# Mutating a nanobody against CutA1

The target is CutA1, a divalent ion tolerance protein from Desulfovibrionaceae.

Target sequence: MSVTLVYITAGDAQEAREIGAELVMRHLAACVNIFDKMESMYWWEGEIKTASEVVLIAKTSPELVGKLTEAVKNLHSYDCPCVVALESKEGNEEFFKWVHSHTS

Starting nanobody, numbered sequentially along the chain: QVQLQESGGGLVQAGGSLRLSCAASGYISNIISMGWYRQAPGKEREFVAAIWNNGGIDYADSVKGRFTISRDNAKNTVYLQMNSLKPEDTAVYYCAALLYEDESVWSYWGQGTQVTVSS

In silico complex, binder last:
């Protein structure tokens, strides 16, 4: 039994909260963490650009990553949102059980 | 304070149709989504369908192609047209709304309406 962390970025805190709430309501994630005030840095048209963004980390069952990803793409304001899954190796078994009980 | 009022439930034979309505009233400042969940006896409540503020729609796999969600923005009302009903669709159907208020998300639930599909 493992848990998958899904790293998601959003344009602002409201979007992050809306996406996070929907994922939890649909049982696509047991919980989400929202980290406001993140700075992105990237290449754009030959220059280094920065932007203020928000990070979400969703905790879900590995088998739901596909459905979670599609839900985020449909809810997100970006055409190509950052949605990246990170598999866990080990952790607190009671927390893992809790995640699976809220994503089934 | 938001109140959700469901209507349209009842008894129907397999293969039949029902249309559920859910009207939202009260302080309806920033609705994120409205949708439908259902709970059969002895089972956990499950997602059925939702319509997002931007018009996006999602369905549970078990109802795709048979159920249609729609919204009347002027009335803050959502509808669930349920066609080709099966005995497995028997459940209490709950309307739910998510609102964004005071930098937080709030969930609101109706009291539920019974849908019974006889074989």
């Amino acid at each position: 039994m493992s848990v998958t962390l899904v790293y998601i970025t959003a344009g602002d805190a409201q979007e992050a909260r809306e996406i996070g709430a929907e994922l939890v309501m649909r049982h696509l994630a047991a919980c989400v963490n929202i980290f406001d005030k993140m700075e992105s840095m990237y290449w754009w048209e030959g220059e280094i650009k920065t932007a203020s963004e928000v990070v979400l980390i969703a905790k879900t069952s590995p088998e739901l990553v596909g459905k979670l990803t599609e839900a985020v793409k449909n809810l997100h304001s970006y055409d190509c949102p950052c949605v990246v899954a990170l598999e866990s190796k080990e952790g607190n078994e009671e927390f893992f059980k809790w995640v699976h009980s809220h994503t089934s | 304070q938001v109140q959700l009022q469901e209507s349209g439930g009842g008894l129907v034979q397999a293969g039949g149709s029902l249309r559920l309505s859910c009207a939202a009233s009260g302080y309806i400042s920033n609705i994120i989504s409205m949708g439908w969940y259902r709970q059969a006896p002895g089972k956990e409540r499950e997602f059925v369908a939702a319509i997002w503020n931007n018009g996006g729609i999602d369905y549970a796999d078990s109802v795709k192609g048979r159920f249609t969600i729609s919204r009347d923005n002027a009335k803050n009302t959502v509808y669930l047209q349920m066609n080709s009903l099966k005995p497995e669709d028997t459940a209490v159907y709950y309307c739910a709304a998510l609102l964004y208020e005071d930098e937080s998300v709030w969930s609101y639930w109706g009291q539920g309406t019974q849908v019974t599909v006889s074989s």

Every structure and outcome here is a computed prediction, and none has been measured at the bench.

## I32L

Binder I32, in CDR1, rests against target E18. What is the verdict on I32L?

It is unfavourable, with weaker predicted binding, so the starting design remains the current lead. Leucine still touches E18, but neighbouring binder S33 loses its hydrogen bond to target E22, which may account for the drop.

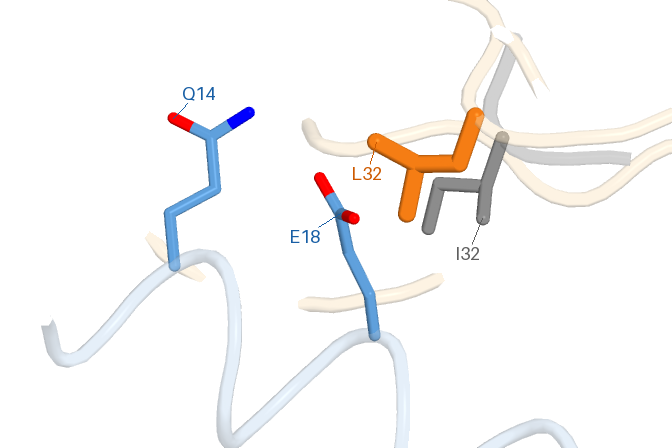
I32L beside target Q14 and E18, with the old side chain in gray, the new one in orange and target residues in blue. Here and below, any dashes link polar atoms that lie close in one sampled model; only those that persist from model to model count as bonds in the text.

## W52L

Binder W52, in CDR2, lies against target E22 and L75. Does W52L tighten or loosen the modelled complex?

It tightens the modelled complex greatly, and this variant becomes the current lead. Leucine keeps both contacts and adds target E18 and I19. Binder N53 gains hydrogen bonds to E18, although CDR3 gives up some contact with target Q14 and R17. Removing the bulky ring probably lets CDR2 settle closer to the target helix.

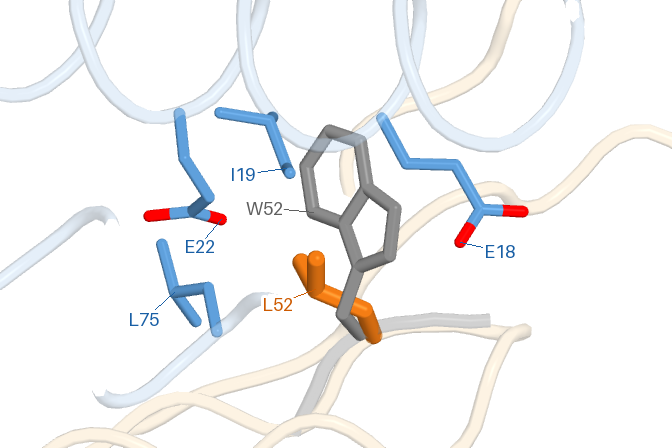
W52L with target E18, I19, E22 and L75, the old binder overlaid on the new pose.

## A50K

Binder A50, in CDR2, only grazes target E22. Is A50K worth making?

Probably not, as binding is predicted to fall steeply. Lysine forms a salt bridge with E22 and touches target R26, but the binder shifts and its L52 leaves target E18 and I19. A long side chain here seems to disturb the surrounding fit.

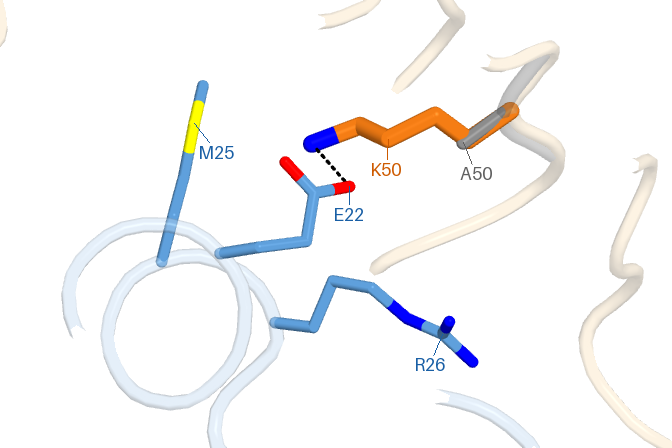
A50K with target E22, M25 and R26, the old binder overlaid on the new pose.

## D58Y

Binder D58, in CDR2, forms a salt bridge with target R26, touches A71, N74 and L75, and hydrogen-bonds to N74. Does the D58Y variant gain or lose affinity?

It loses a great deal of predicted affinity. Tyrosine touches R26 and still bonds to N74, but the salt bridge is gone and the pose shifts, drawing binder L52 off target E18 and I19. The missing charge is a likely cause, perhaps compounded by bulk.

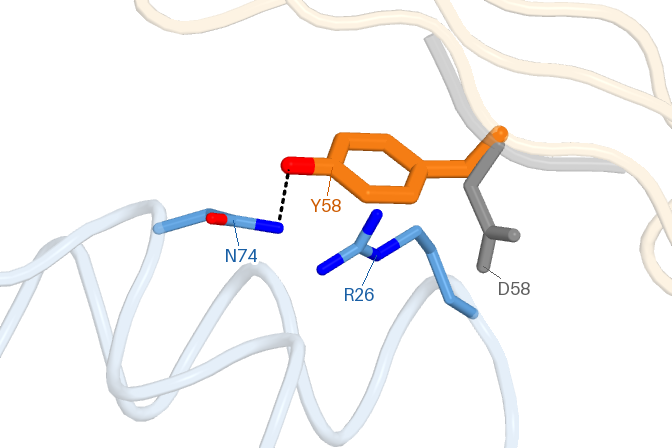
D58Y with target R26 and N74, the old binder overlaid on the new pose.

## L52T

Binder L52 sits among target E18, I19, E22 and L75. How does L52T fare?

It is neutral: predicted binding is about the same, and the current lead keeps leucine. Threonine touches only E18 and hydrogen-bonds to it, while binder N53 loses its bonds to that residue. This suggests that shedding tryptophan's bulk matters more than leucine's particular contacts.

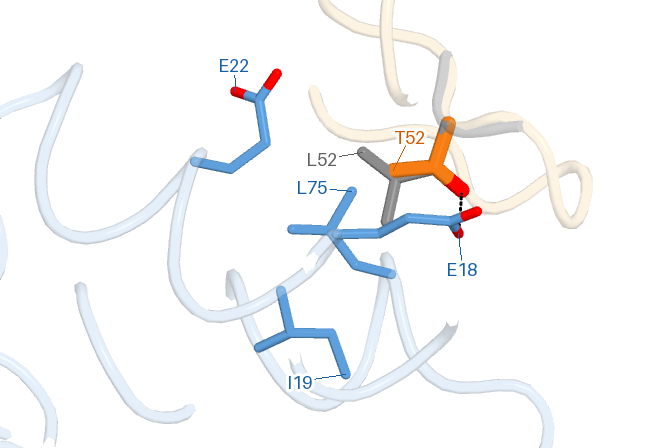
L52T with target E18, I19, E22 and L75.

## I32Y

Binder I32 touches only target E18. In the model, does I32Y make the complex tighter or looser?

Neither, as the modelled complex holds about as well as before. Tyrosine extends to target R17 and A21, but binder S33 and L98 lose packing against target E22, and binder Y100 leaves R17. The gains and losses may cancel.

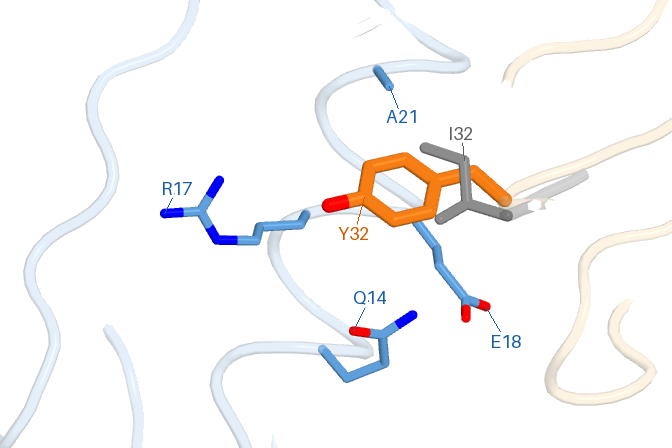
I32Y with target Q14, R17, E18 and A21.

## Y100D

Binder Y100, in CDR3, leans on target R17. Is Y100D worthwhile?

Not for binding, where little change is expected. Aspartate makes a salt bridge with R17, while binder S33 and L98 lose packing against target E22. The charge pair may simply make up for the lost packing.

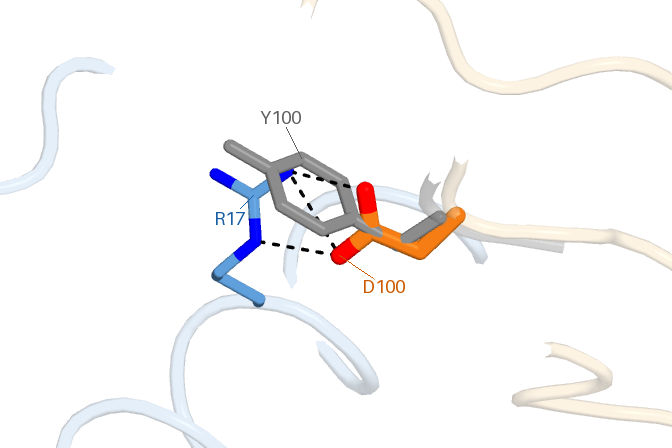
Y100D with target R17.

## N53D

Binder N53, in CDR2, hydrogen-bonds to target E18 through both backbone and side chain. Does N53D raise or lower affinity?

Neither, since predicted affinity is essentially unchanged. Aspartate gives up those bonds and puts a negative charge near E18. That would usually be unfavourable, and the contacts do not explain why it is tolerated.

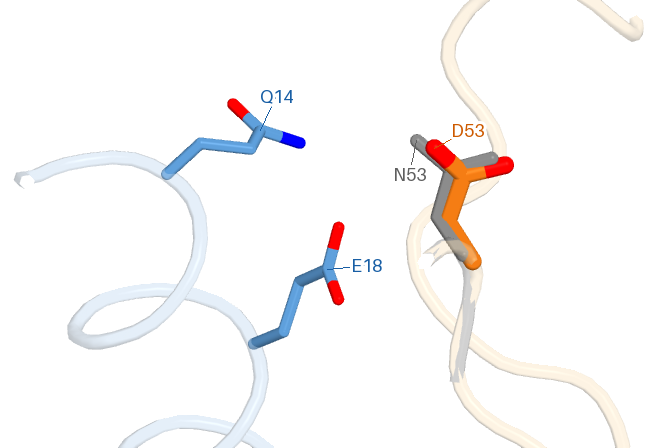
N53D with target Q14 and E18.

## N53S

The current lead still has N53 bonded to target E18. What is the verdict on N53S?

It is neutral, with similar predicted binding. Serine only brushes target Q14 and E18, and binder L52 loses touch with target I19. Together with N53D, this suggests that the asparagine's hydrogen bonds are dispensable.

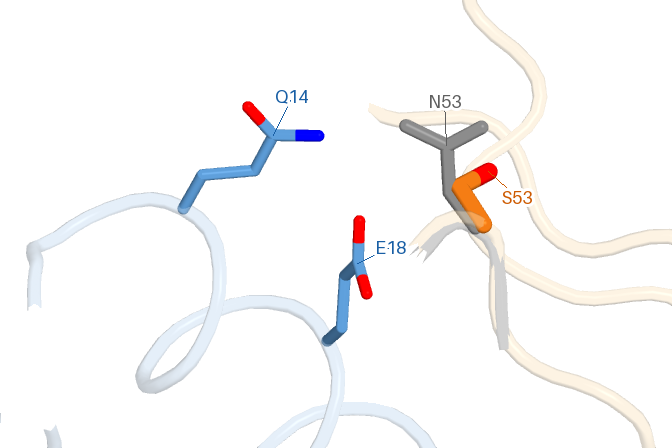
N53S with target Q14 and E18.

## L52D

Binder L52 contacts the target's nonpolar I19 and L75 and acidic E18 and E22. Does L52D tighten or loosen the complex?

It loosens the modelled complex severely. The binder adopts a different pose, in which aspartate scarcely reaches L75. Since polar threonine is tolerated here, the likely problem is a negative charge in a partly nonpolar site flanked by glutamates.

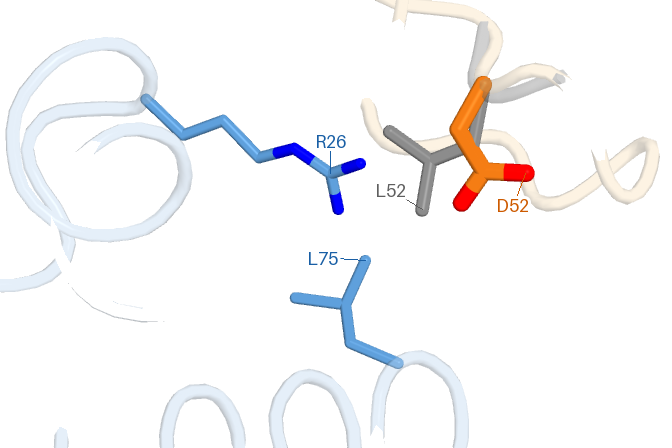
L52D with target R26 and L75, the old binder overlaid on the new pose.

## I32H

Binder I32 lies against target E18. Would I32H be worth adopting?

Probably not, because binding is predicted to fall. Histidine touches target R17 as well as E18, while binder S33 and L98 lose packing against target E22. The neutral I32Y variant shares these changes, so they do not explain the decline.

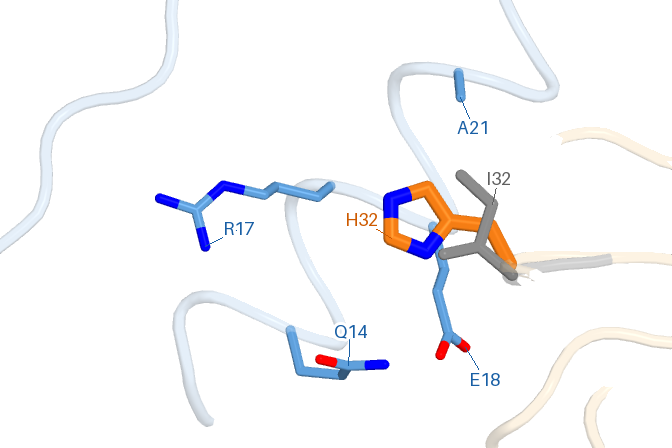
I32H with target Q14, R17, E18 and A21.

## D58T

Binder D58 pairs with target R26 and contacts A71, N74 and L75. Does the D58T variant gain or lose affinity?

It suffers a large predicted loss. Threonine hydrogen-bonds to R26 and touches L75, but misses A71 and N74. A new salt bridge from binder K64 to target E70 does not compensate. With small threonine and large tyrosine both costly, aspartate's charge and fit appear to be what count.

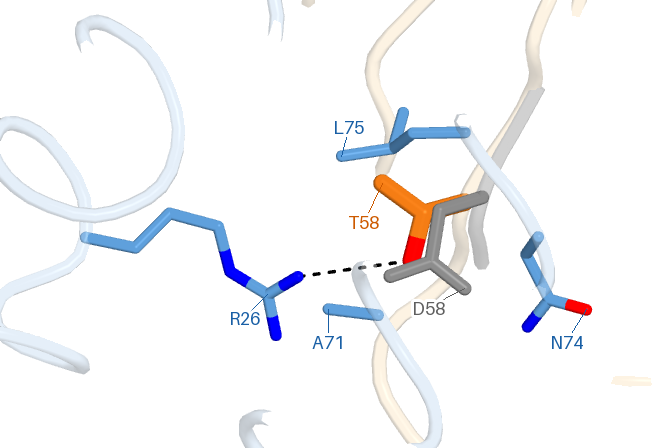
D58T with target R26, A71, N74 and L75.

## L98S

Binder L98, in CDR3, covers target A21, E22 and M25. How does L98S turn out?

It is unfavourable, with weaker computed binding. Serine makes only faint contact with M25, and packing is also lost between binder S107 and M25 and between binder S33 and E22. A small polar side chain probably leaves the nonpolar patch at A21 and M25 poorly covered.

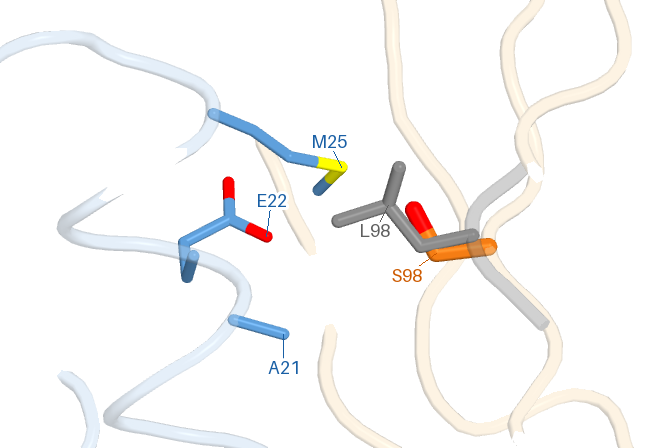
L98S with target A21, E22 and M25.

## I32L with W52L in place

In the current lead, which carries W52L, I32 still rests on target E18. Does I32L tighten or loosen this complex?

It tightens the modelled complex, and the double mutant becomes the current lead. Leucine touches target R17 and E18. Binder N30 gains a hydrogen bond to target Q14, and binder Y37 and N53 settle against target M25 and E18 respectively, though some packing against target E22 is lost.

Reaching R17 is unlikely to be the whole reason, since tyrosine and histidine reach it too. The same mutation weakens predicted binding in the starting design, so its benefit seems to depend on how the binder sits once W52 is replaced.

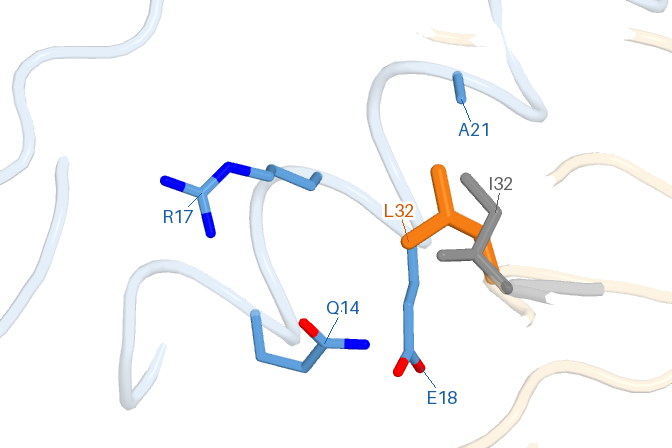
I32L with target Q14, R17, E18 and A21.

## N54Q

Binder N54, in CDR2, hydrogen-bonds to target E15 and the backbone of L75, while its own backbone bonds to target E18. Is N54Q worth making?

Not for binding, which is expected to stay about level. Glutamine keeps these bonds and adds packing against E18, while binder L52 loses contact with target I19 and E22. Retaining the amide may be why so little changes overall.

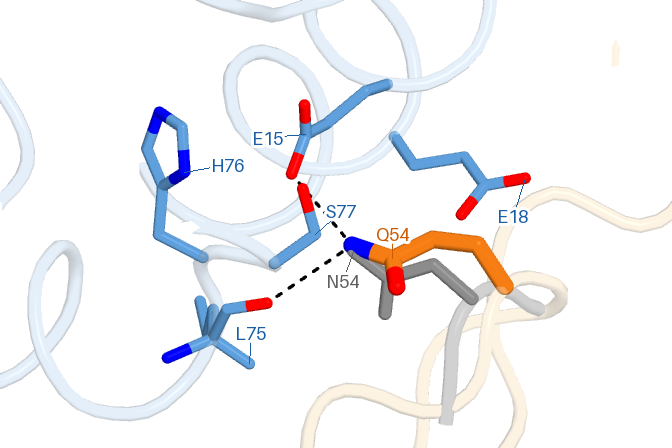
N54Q with target E15, E18, L75, H76 and S77.

## N54S

The current lead retains N54 and its bonds to target E15, E18 and L75. Does N54S gain or lose affinity?

Neither, as predicted affinity is much the same. Serine bonds to E18 through backbone and side chain but lets go of E15 and L75. Binder S33 and L98 regain packing against target E22 as binder L52 loses it. The position seems to accept different hydrogen-bonding arrangements, so the amide is not essential.

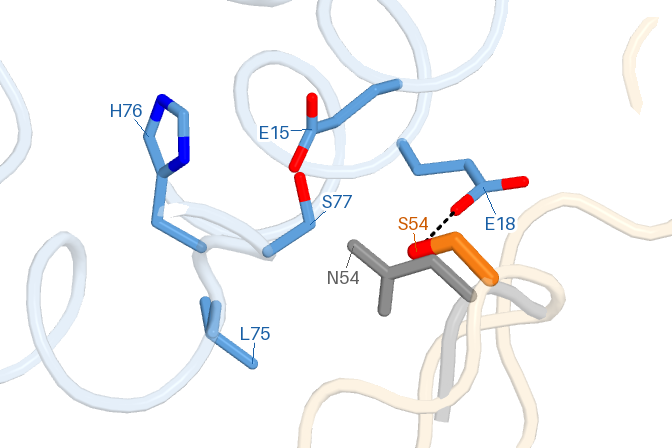
N54S with target E15, E18, L75, H76 and S77.

## L98S with I32L and W52L in place

Binder L98 now touches target A21 and M25. What is the verdict on L98S in this setting?

It is unfavourable again, with weaker predicted binding. Serine hardly reaches either residue, and binder N30 loses its bond to target Q14. The repeated loss supports a need for nonpolar bulk here.

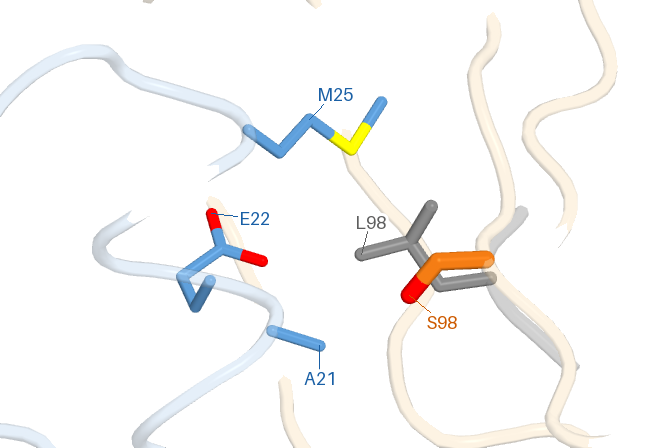
L98S with target A21, E22 and M25.

## D58T with I32L and W52L in place

Binder D58 retains its salt bridge to target R26 and its contacts with A71, N74 and L75. Does D58T tighten or loosen this complex?

It loosens the modelled complex greatly. Threonine again offers only a hydrogen bond to R26 and contact with L75. No contacts change elsewhere, which points to the loss of aspartate's own interactions as the cause.

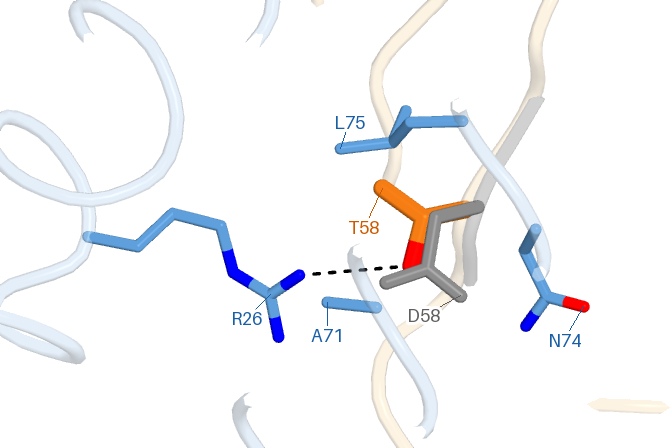
D58T with target R26, A71, N74 and L75.

## A50R

Binder A50 makes only glancing contact with target E22. Is A50R worthwhile?

Probably not, as a large fall in binding is predicted. Arginine forms a salt bridge with E22, but binder N30 loses its bond to target Q14, and binder N53 its backbone bond to target E18. As with lysine, fitting in a long, charged side chain appears to cost more than the salt bridge returns.

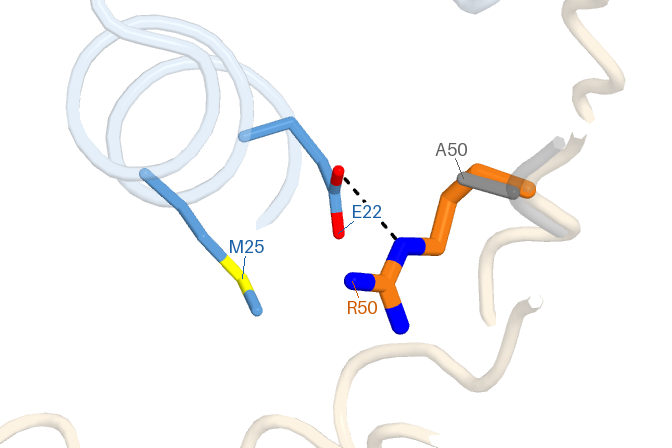
A50R with target E22 and M25.

## What the predictions favour against CutA1

The best design carries I32L and W52L. Its predicted binding is far better than that of the starting nanobody, and its interface is modelled with confidence.

Final sequence: QVQLQESGGGLVQAGGSLRLSCAASGYISNILSMGWYRQAPGKEREFVAAILNNGGIDYADSVKGRFTISRDNAKNTVYLQMNSLKPEDTAVYYCAALLYEDESVWSYWGQGTQVTVSS

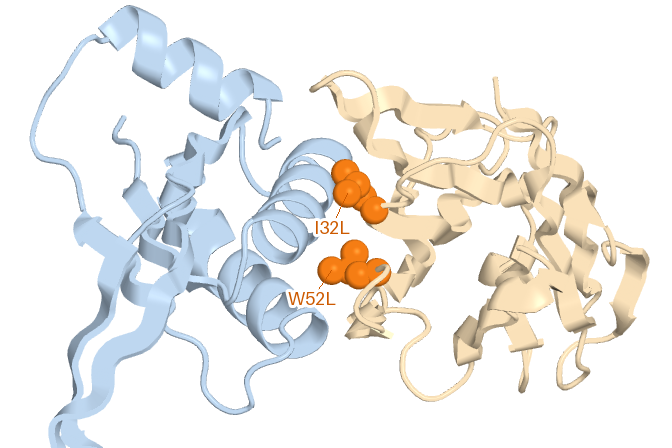
The whole final complex, with the target in pale blue, the binder in pale orange and the I32L and W52L side chains as orange spheres.

The predictions favour an interface anchored by binder positions 52, 58 and 98. Position 52 suits a modest, uncharged side chain, either leucine or threonine, near target E18. Position 58 favours aspartate, which pairs with target R26 and bonds to N74. Position 98 favours nonpolar leucine over target A21 and M25. Leucine at binder position 32 adds to predicted binding with L52 in place, but detracts from it alongside W52.

Binder positions 53, 54 and 100 tolerate the polar replacements tried, without a predicted gain. The models argue against tryptophan or aspartate at 52, tyrosine or threonine at 58, serine at 98 and histidine at 32. They also favour keeping a small alanine at 50, where lysine and arginine each form a salt bridge yet sharply weaken predicted binding.